Substitutions in an antibody Fv directed at a DeoR-type helix-turn-helix protein

The target was an HTH deoR-type domain-containing protein from Eubacteriales, or possibly one domain of it: MSPSERRSAILRLLCKRRHETATNLAEEFGVSERTIRADLVILSCYYPIQVLRGRYGGGASLPNWFHMESKTLSPKQEALLRKLRGTLDGDDLQVLNSILAQFALYWEYR

The starting binder was an antibody Fv, numbered here sequentially along each chain: VH: QVQLQESGPGLVKPSETLSLTCTVSGFSISNGYWHWVRQAPGKGLEWLGVIDSRGSTGYNTPFTSRLTISVDTSKNQFSLKLSSVTAADTAVYYCARGMGFTIVHWGQGTLVTVSS VL: EIVLTQSPDFQSVTPKEKVTITCRASQSISIFLHWYQQKPDQSPKLLIKHASTLQSGIPSRFSGSGSGTDFTLTINSLEAEDAATYYCQQGDSDPLTFGQGTKLEIK

Modelled complex:
């Protein structure tokens, strides 16, 4: 299994389990905990993965609002965009409103 | 090295509770995922549920109202209770260790017959 | 719930021939497909995890391939001791599910 394939598999597990220890991931994939921690750092650059350390053996968690198949804003992204609405007018405000309408709430497919 | 052994009554009367214990040796039950799987005579494998090291459980949908899985870390054991049994619950019951949902170690299995 | 459909249900095979067993998932399970061998009156034994990773102590004549929805177990030169029932199992989604099994017999 390539490092890229392993990282994709780890992300899929976190999307389902929401939380996992580095110890369990290392055993599951047959690699060292150091390798898993490096993978989690790389993944955290692109996804809202919280890397955990300390007496729990370390690991990662993924917030419940994040879904790979969902095209919605995170709470922080939505809050920033709603704050910025107050500073915009005209065409820019209309565009920002369309972004919120499309991505701030769950959008039913068709 | 890692061994799992089921124990409990081999005969249970209808409407009563089936109770089994899995004793784990060679590995601490405080880590990993601990599964119950059963196999009716001549049939395939059916997953019942899991308990993880944090005490969190997951049960297969048909069993959510009747099944309890628990852990006793002081004895390095985990247990199954299945209430209101019928003849359909006659099966070989396996305890198992998982790396998550990959089952890597299986117990020997114990036949439980539900009969009056 | 993810349904795993194995093919064939039963196969009678001459020793030293190649055997192919397929497992199809009702939706993508990525690489989280595992293969087990169960001999009569025995517990299942893990052969292959994550679609293609051969477990320690399993003969190299066993191999696995696939990802997503279509998976294959191959026994390259069947031995008499390989007569057993083979199950696929997905570990991607709750609840954990097994295929219906494929029984291999030796001619």

The site lay mainly on two helical stretches of the target. One carried basic R12, K16 and R17 alongside nonpolar A9 and L13, and the other carried N24, acidic E27 and E28, and F29. Between them, H19 and E20 lay in a strand. The starting heavy chain met target E20, E27 and E28, while the light chain covered the first helix and reached E28 and F29. All structures and effects on binding described here came from computation rather than measurement. Each trial was built on and compared with the best design so far, the incumbent.

Trial 1 made light-chain S30D/D92R/S93R. S30 had rested against target R12, D92 had formed salt bridges with R12 and K16, and S93 had hydrogen-bonded to K16. Predicted affinity was lower, and the variant could not be placed reliably on the target. Arginines facing a basic patch were plausibly repelled, although no substitution was tested separately.

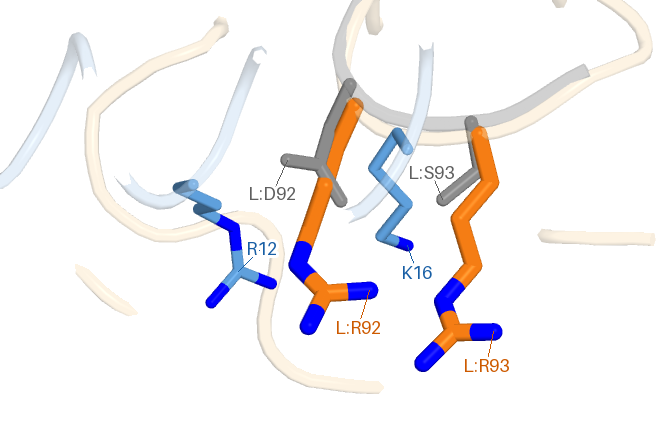
Light-chain D92R/S93R is overlaid on the earlier pose beside target R12 and K16, with old side chains gray, new ones orange and target residues blue. Only one of the repeated predictions is pictured each time, with dashes for its possible hydrogen bonds; only those that persist from model to model count as bonds in the text.

Trial 2 combined heavy-chain M99L with light-chain S30T/D92N. M99, in CDR-H3, had lain against target E27 and E28, while S30 and D92 had engaged the basic patch. Predicted affinity was essentially unchanged, so the starting design stayed. L99 contacted target N24, E27 and E28 and made a backbone hydrogen bond to R17. T30 only grazed R12, and N92 exchanged the salt bridges for a backbone hydrogen bond to K16. Elsewhere, hydrogen bonds formed to target E27 and E28 and were lost at E20, R12 and K16. Gains and losses may have cancelled.

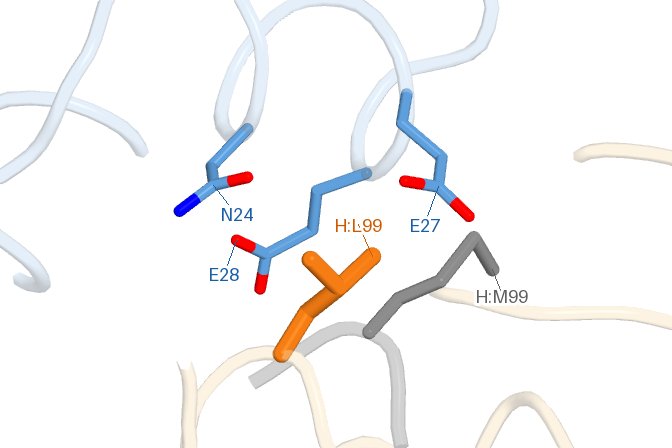
Heavy-chain M99L is shown with target N24, E27 and E28.

In trial 3, heavy-chain F101Y altered a CDR-H3 residue that had only brushed target R17. The substitution was expected to help, and the variant became the incumbent. Tyrosine met R17 just as lightly, so the contacts did not explain the gain.

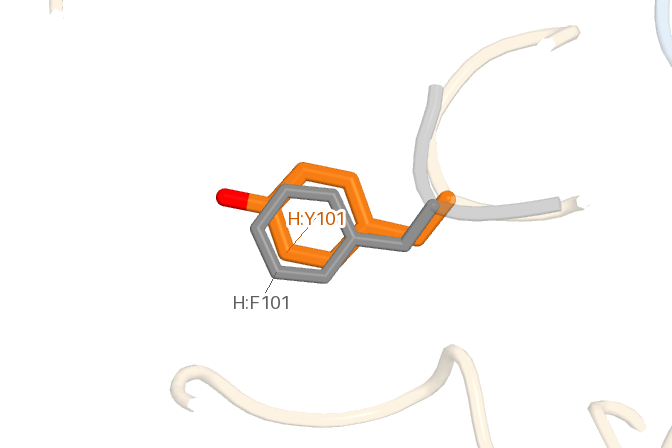
Heavy-chain F101Y is shown in close-up.

Trial 4 tested heavy-chain F27I in CDR-H1, where phenylalanine had made marginal contact with target E27. Predicted affinity was much lower, and no dependable pose emerged. So slight a contact could hardly account for this, and the ring may instead have supported the shape of the loop.

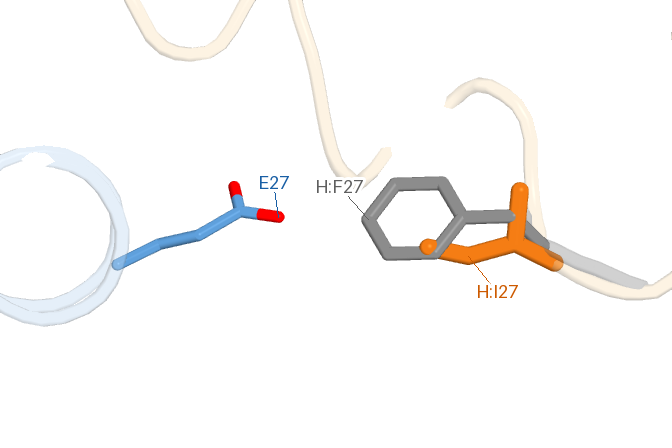
Heavy-chain F27I is overlaid on the earlier pose near target E27.

Light-chain F32M, in trial 5, replaced a CDR-L1 ring that had nestled against target A9, R12 and L13. It was expected to hurt greatly, and the binding geometry became uncertain. Methionine is nonpolar but flexible, and probably could not reproduce the broad, flat surface that met the helix.

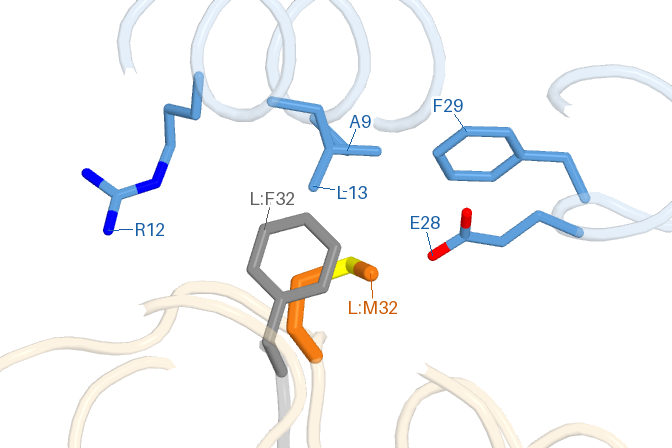
Light-chain F32M is shown among target A9, R12, L13, E28 and F29.

Trial 6 made light-chain F32H, changing the same ring over target A9, R12 and L13. Again predicted affinity was far lower, with no reliable placement. Histidine is flat but smaller and more polar. Taken with the methionine result, this suggested that the patch favored a side chain both aromatic and hydrophobic.

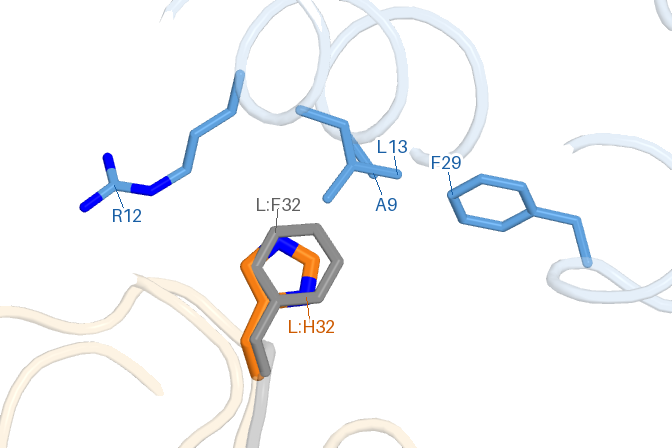
Light-chain F32H is superimposed on the earlier pose with target A9, R12, L13 and F29.

Trial 7 introduced heavy-chain R97F at a CDR-H3 position that had formed a salt bridge with target E27. The change was expected to hurt severely, and the complex could not be modelled with confidence. Phenylalanine cannot pair with a carboxylate, which made loss of the charge pair a likely cause.

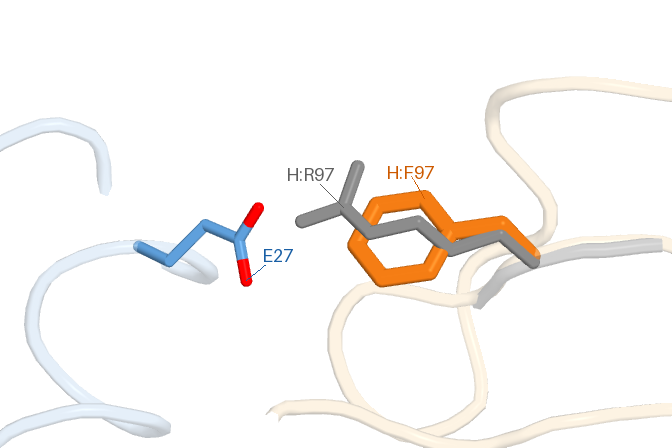
Heavy-chain R97F is laid onto the earlier pose beside target E27.

Trial 8 made light-chain S30D/Q55E/D94S. Of the original residues, only S30 had touched the target consistently, at R12. The variant had much lower predicted affinity and no well-defined pose. An aspartate near an arginine might seem favorable, but the contacts offered no explanation and the individual effects could not be separated.

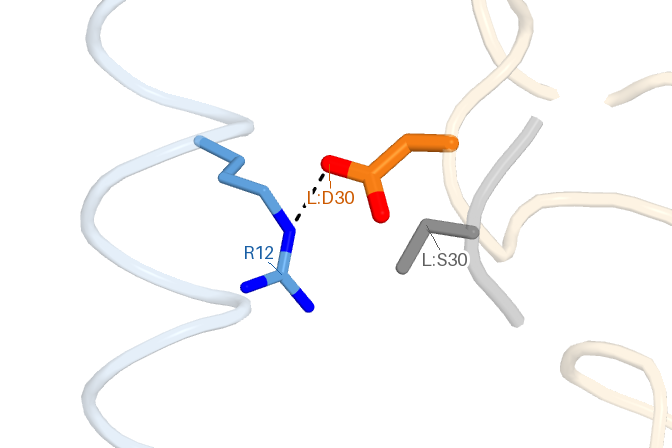
Light-chain S30D is shown with target R12.

In trial 9, the substitutions were heavy-chain F27S/Y33F/M99L. F27 had grazed target E27, Y33 had packed against E20 and hydrogen-bonded to it, and M99 had contacted E27 and E28. Together they were expected to hurt substantially, and the pose was unresolved. Loss of the F27 ring would fit trial 4, though removing the Y33 hydroxyl may also have contributed.

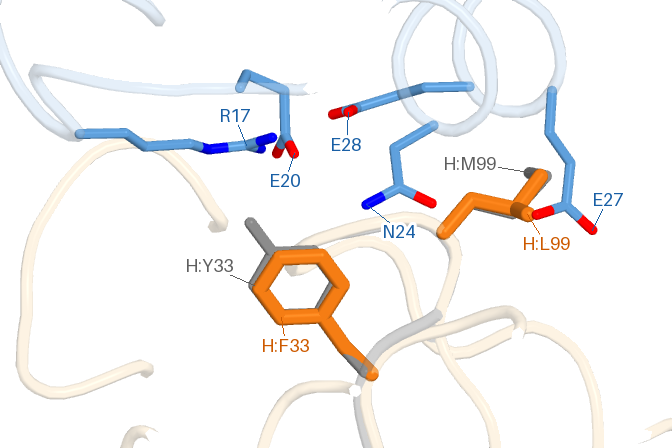
Heavy-chain Y33F/M99L is overlaid on the earlier pose with target R17, E20, N24, E27 and E28.

Trial 10 tested heavy-chain T102I in CDR-H3, where threonine had scarcely reached target E28. Predicted affinity was much higher, and the substitution joined F101Y in the incumbent. Isoleucine packed against E28, while light-chain H50 gained a hydrogen bond to that glutamate and light-chain framework residue K49 bonded to its backbone. The larger nonpolar side chain probably covered the glutamate's aliphatic stem and steadied it for these partners.

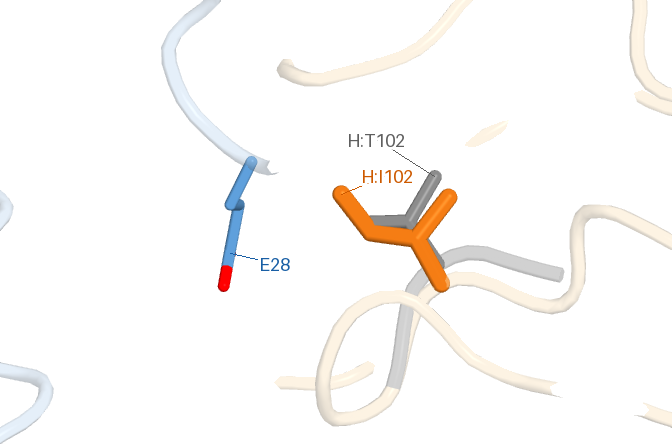
Heavy-chain T102I is shown beside target E28.

Heavy-chain Y101L accompanied light-chain S30D/D94S in trial 11. Y101 had brushed target R17, S30 had leaned on R12, and D94 had lacked a steady partner. The combination was expected to hurt greatly. L101 still grazed R17, and S94 made no lasting contact. D30 packed against R12 and gained a salt bridge to it, but light-chain D92 lost its own. The aspartates may have competed for the arginine, although the other substitutions could also have been responsible.

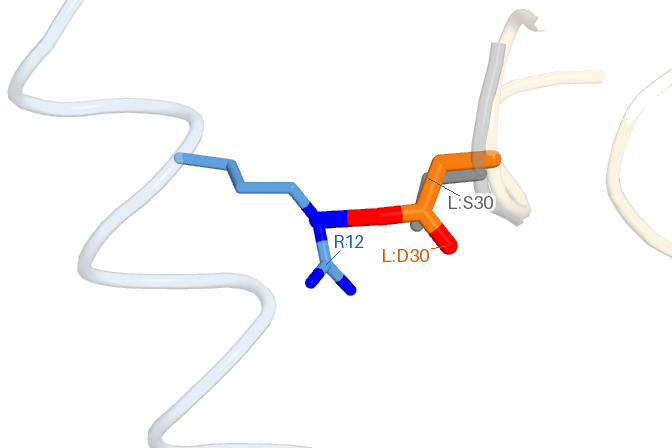
Light-chain S30D is drawn next to target R12.

Trial 12 made heavy-chain R54G, at a CDR-H2 residue that had rested on target H19. Predicted affinity hardly moved, and the incumbent was retained. Glycine made no persistent contact, suggesting that the packing against H19 contributed little.

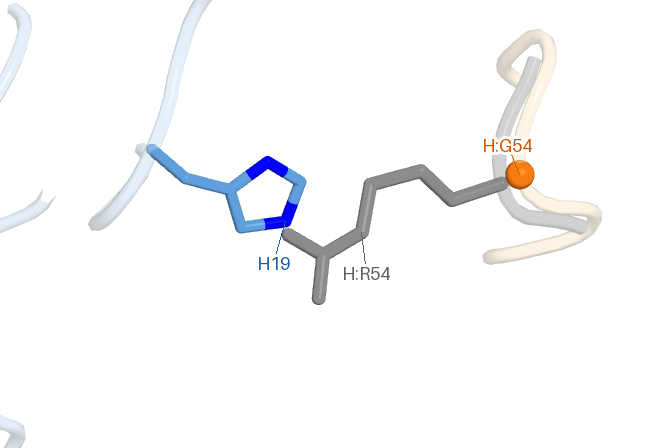
Heavy-chain R54G is shown with target H19.

Trial 13 introduced light-chain I29V/Q55L/D94I, spanning all three light-chain CDRs. I29 had lightly touched target R12, and the others had made no steady contact. Predicted affinity was higher, and all three were carried forward. Their own contacts were unchanged, but heavy-chain Y101 now packed against target R17. A small adjustment in how the Fv sat may have been responsible, and no single substitution could be credited.

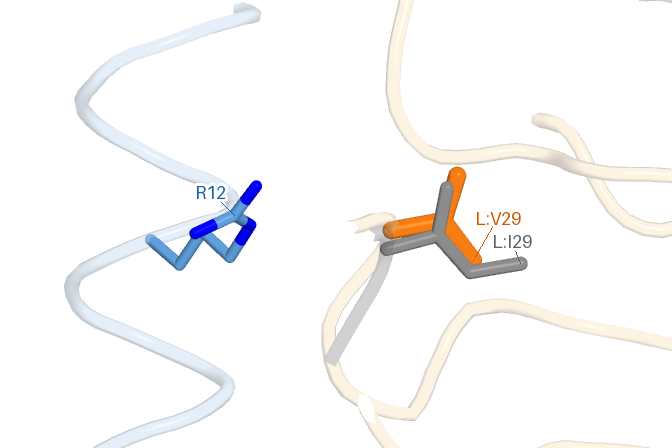
Light-chain I29V is shown near target R12.

Light-chain D92I, in trial 14, replaced the CDR-L3 aspartate that had paired with target R12 and K16. This variant's predicted affinity was far lower. Isoleucine only skimmed K16, light-chain S28 lost its backbone hydrogen bond to R12, and light-chain S30 lost its packing there. Light-chain S93 now packed against K16 without hydrogen-bonding. Since asparagine had been tolerated alongside other changes in trial 2, a polar group here may have helped organize the surrounding contacts.

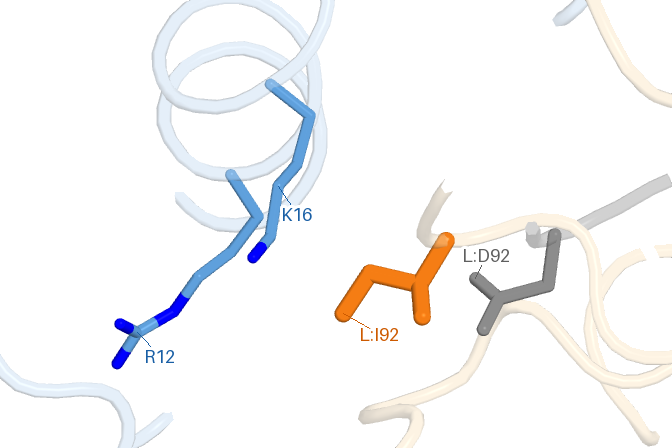
Light-chain D92I is shown with target R12 and K16.

Trial 15 tested heavy-chain N31G in CDR-H1, where asparagine had made glancing contact with target N24. It was expected neither to help nor to hurt, and was not kept. Glycine formed a backbone hydrogen bond to N24, a gain perhaps offset by greater loop flexibility.

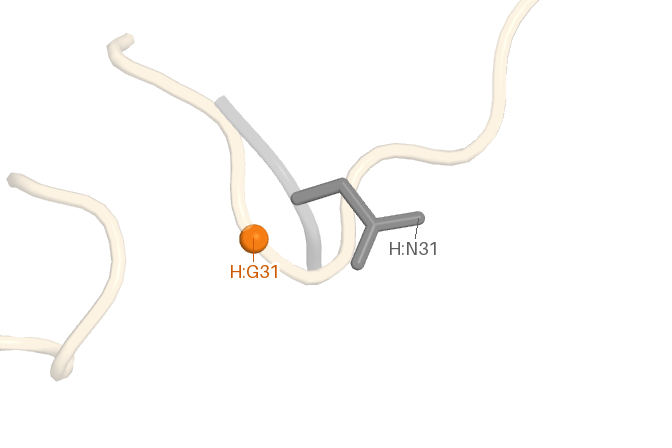
Heavy-chain N31G is shown in close-up.

The best design was that of trial 13, carrying heavy-chain F101Y/T102I and light-chain I29V/Q55L/D94I, with much higher predicted affinity than the starting Fv: VH: QVQLQESGPGLVKPSETLSLTCTVSGFSISNGYWHWVRQAPGKGLEWLGVIDSRGSTGYNTPFTSRLTISVDTSKNQFSLKLSSVTAADTAVYYCARGMGYIIVHWGQGTLVTVSS VL: EIVLTQSPDFQSVTPKEKVTITCRASQSVSIFLHWYQQKPDQSPKLLIKHASTLLSGIPSRFSGSGSGTDFTLTINSLEAEDAATYYCQQGDSIPLTFGQGTKLEIK

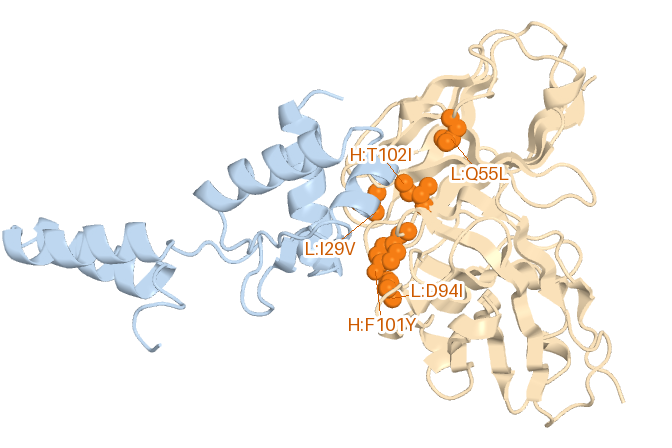
The whole final complex is shown with the target pale blue, the binder pale orange and the side chains that differ from the start as orange spheres.

Overall, the predictions favored a binder that matched the charge of each target helix and packed closely beside it. On the basic helix, this meant phenylalanine at light-chain 32 against target A9, R12 and L13, and aspartate, or possibly another polar residue, at light-chain 92 facing R12 and K16, supported by nearby serines. On the acidic helix, it meant arginine at heavy-chain 97 for target E27 and nonpolar isoleucine at heavy-chain 102 for E28, the clearest single gain. Tyrosine at heavy-chain 101 and phenylalanine at heavy-chain 27 were also preferred despite modest direct contact, whereas heavy-chain 31 and 54 tolerated glycine. The predictions disfavored replacing heavy-chain F27 or light-chain F32, turning the salt-bridging residues hydrophobic, and the combinations that included light-chain S30D or set arginines against the basic patch.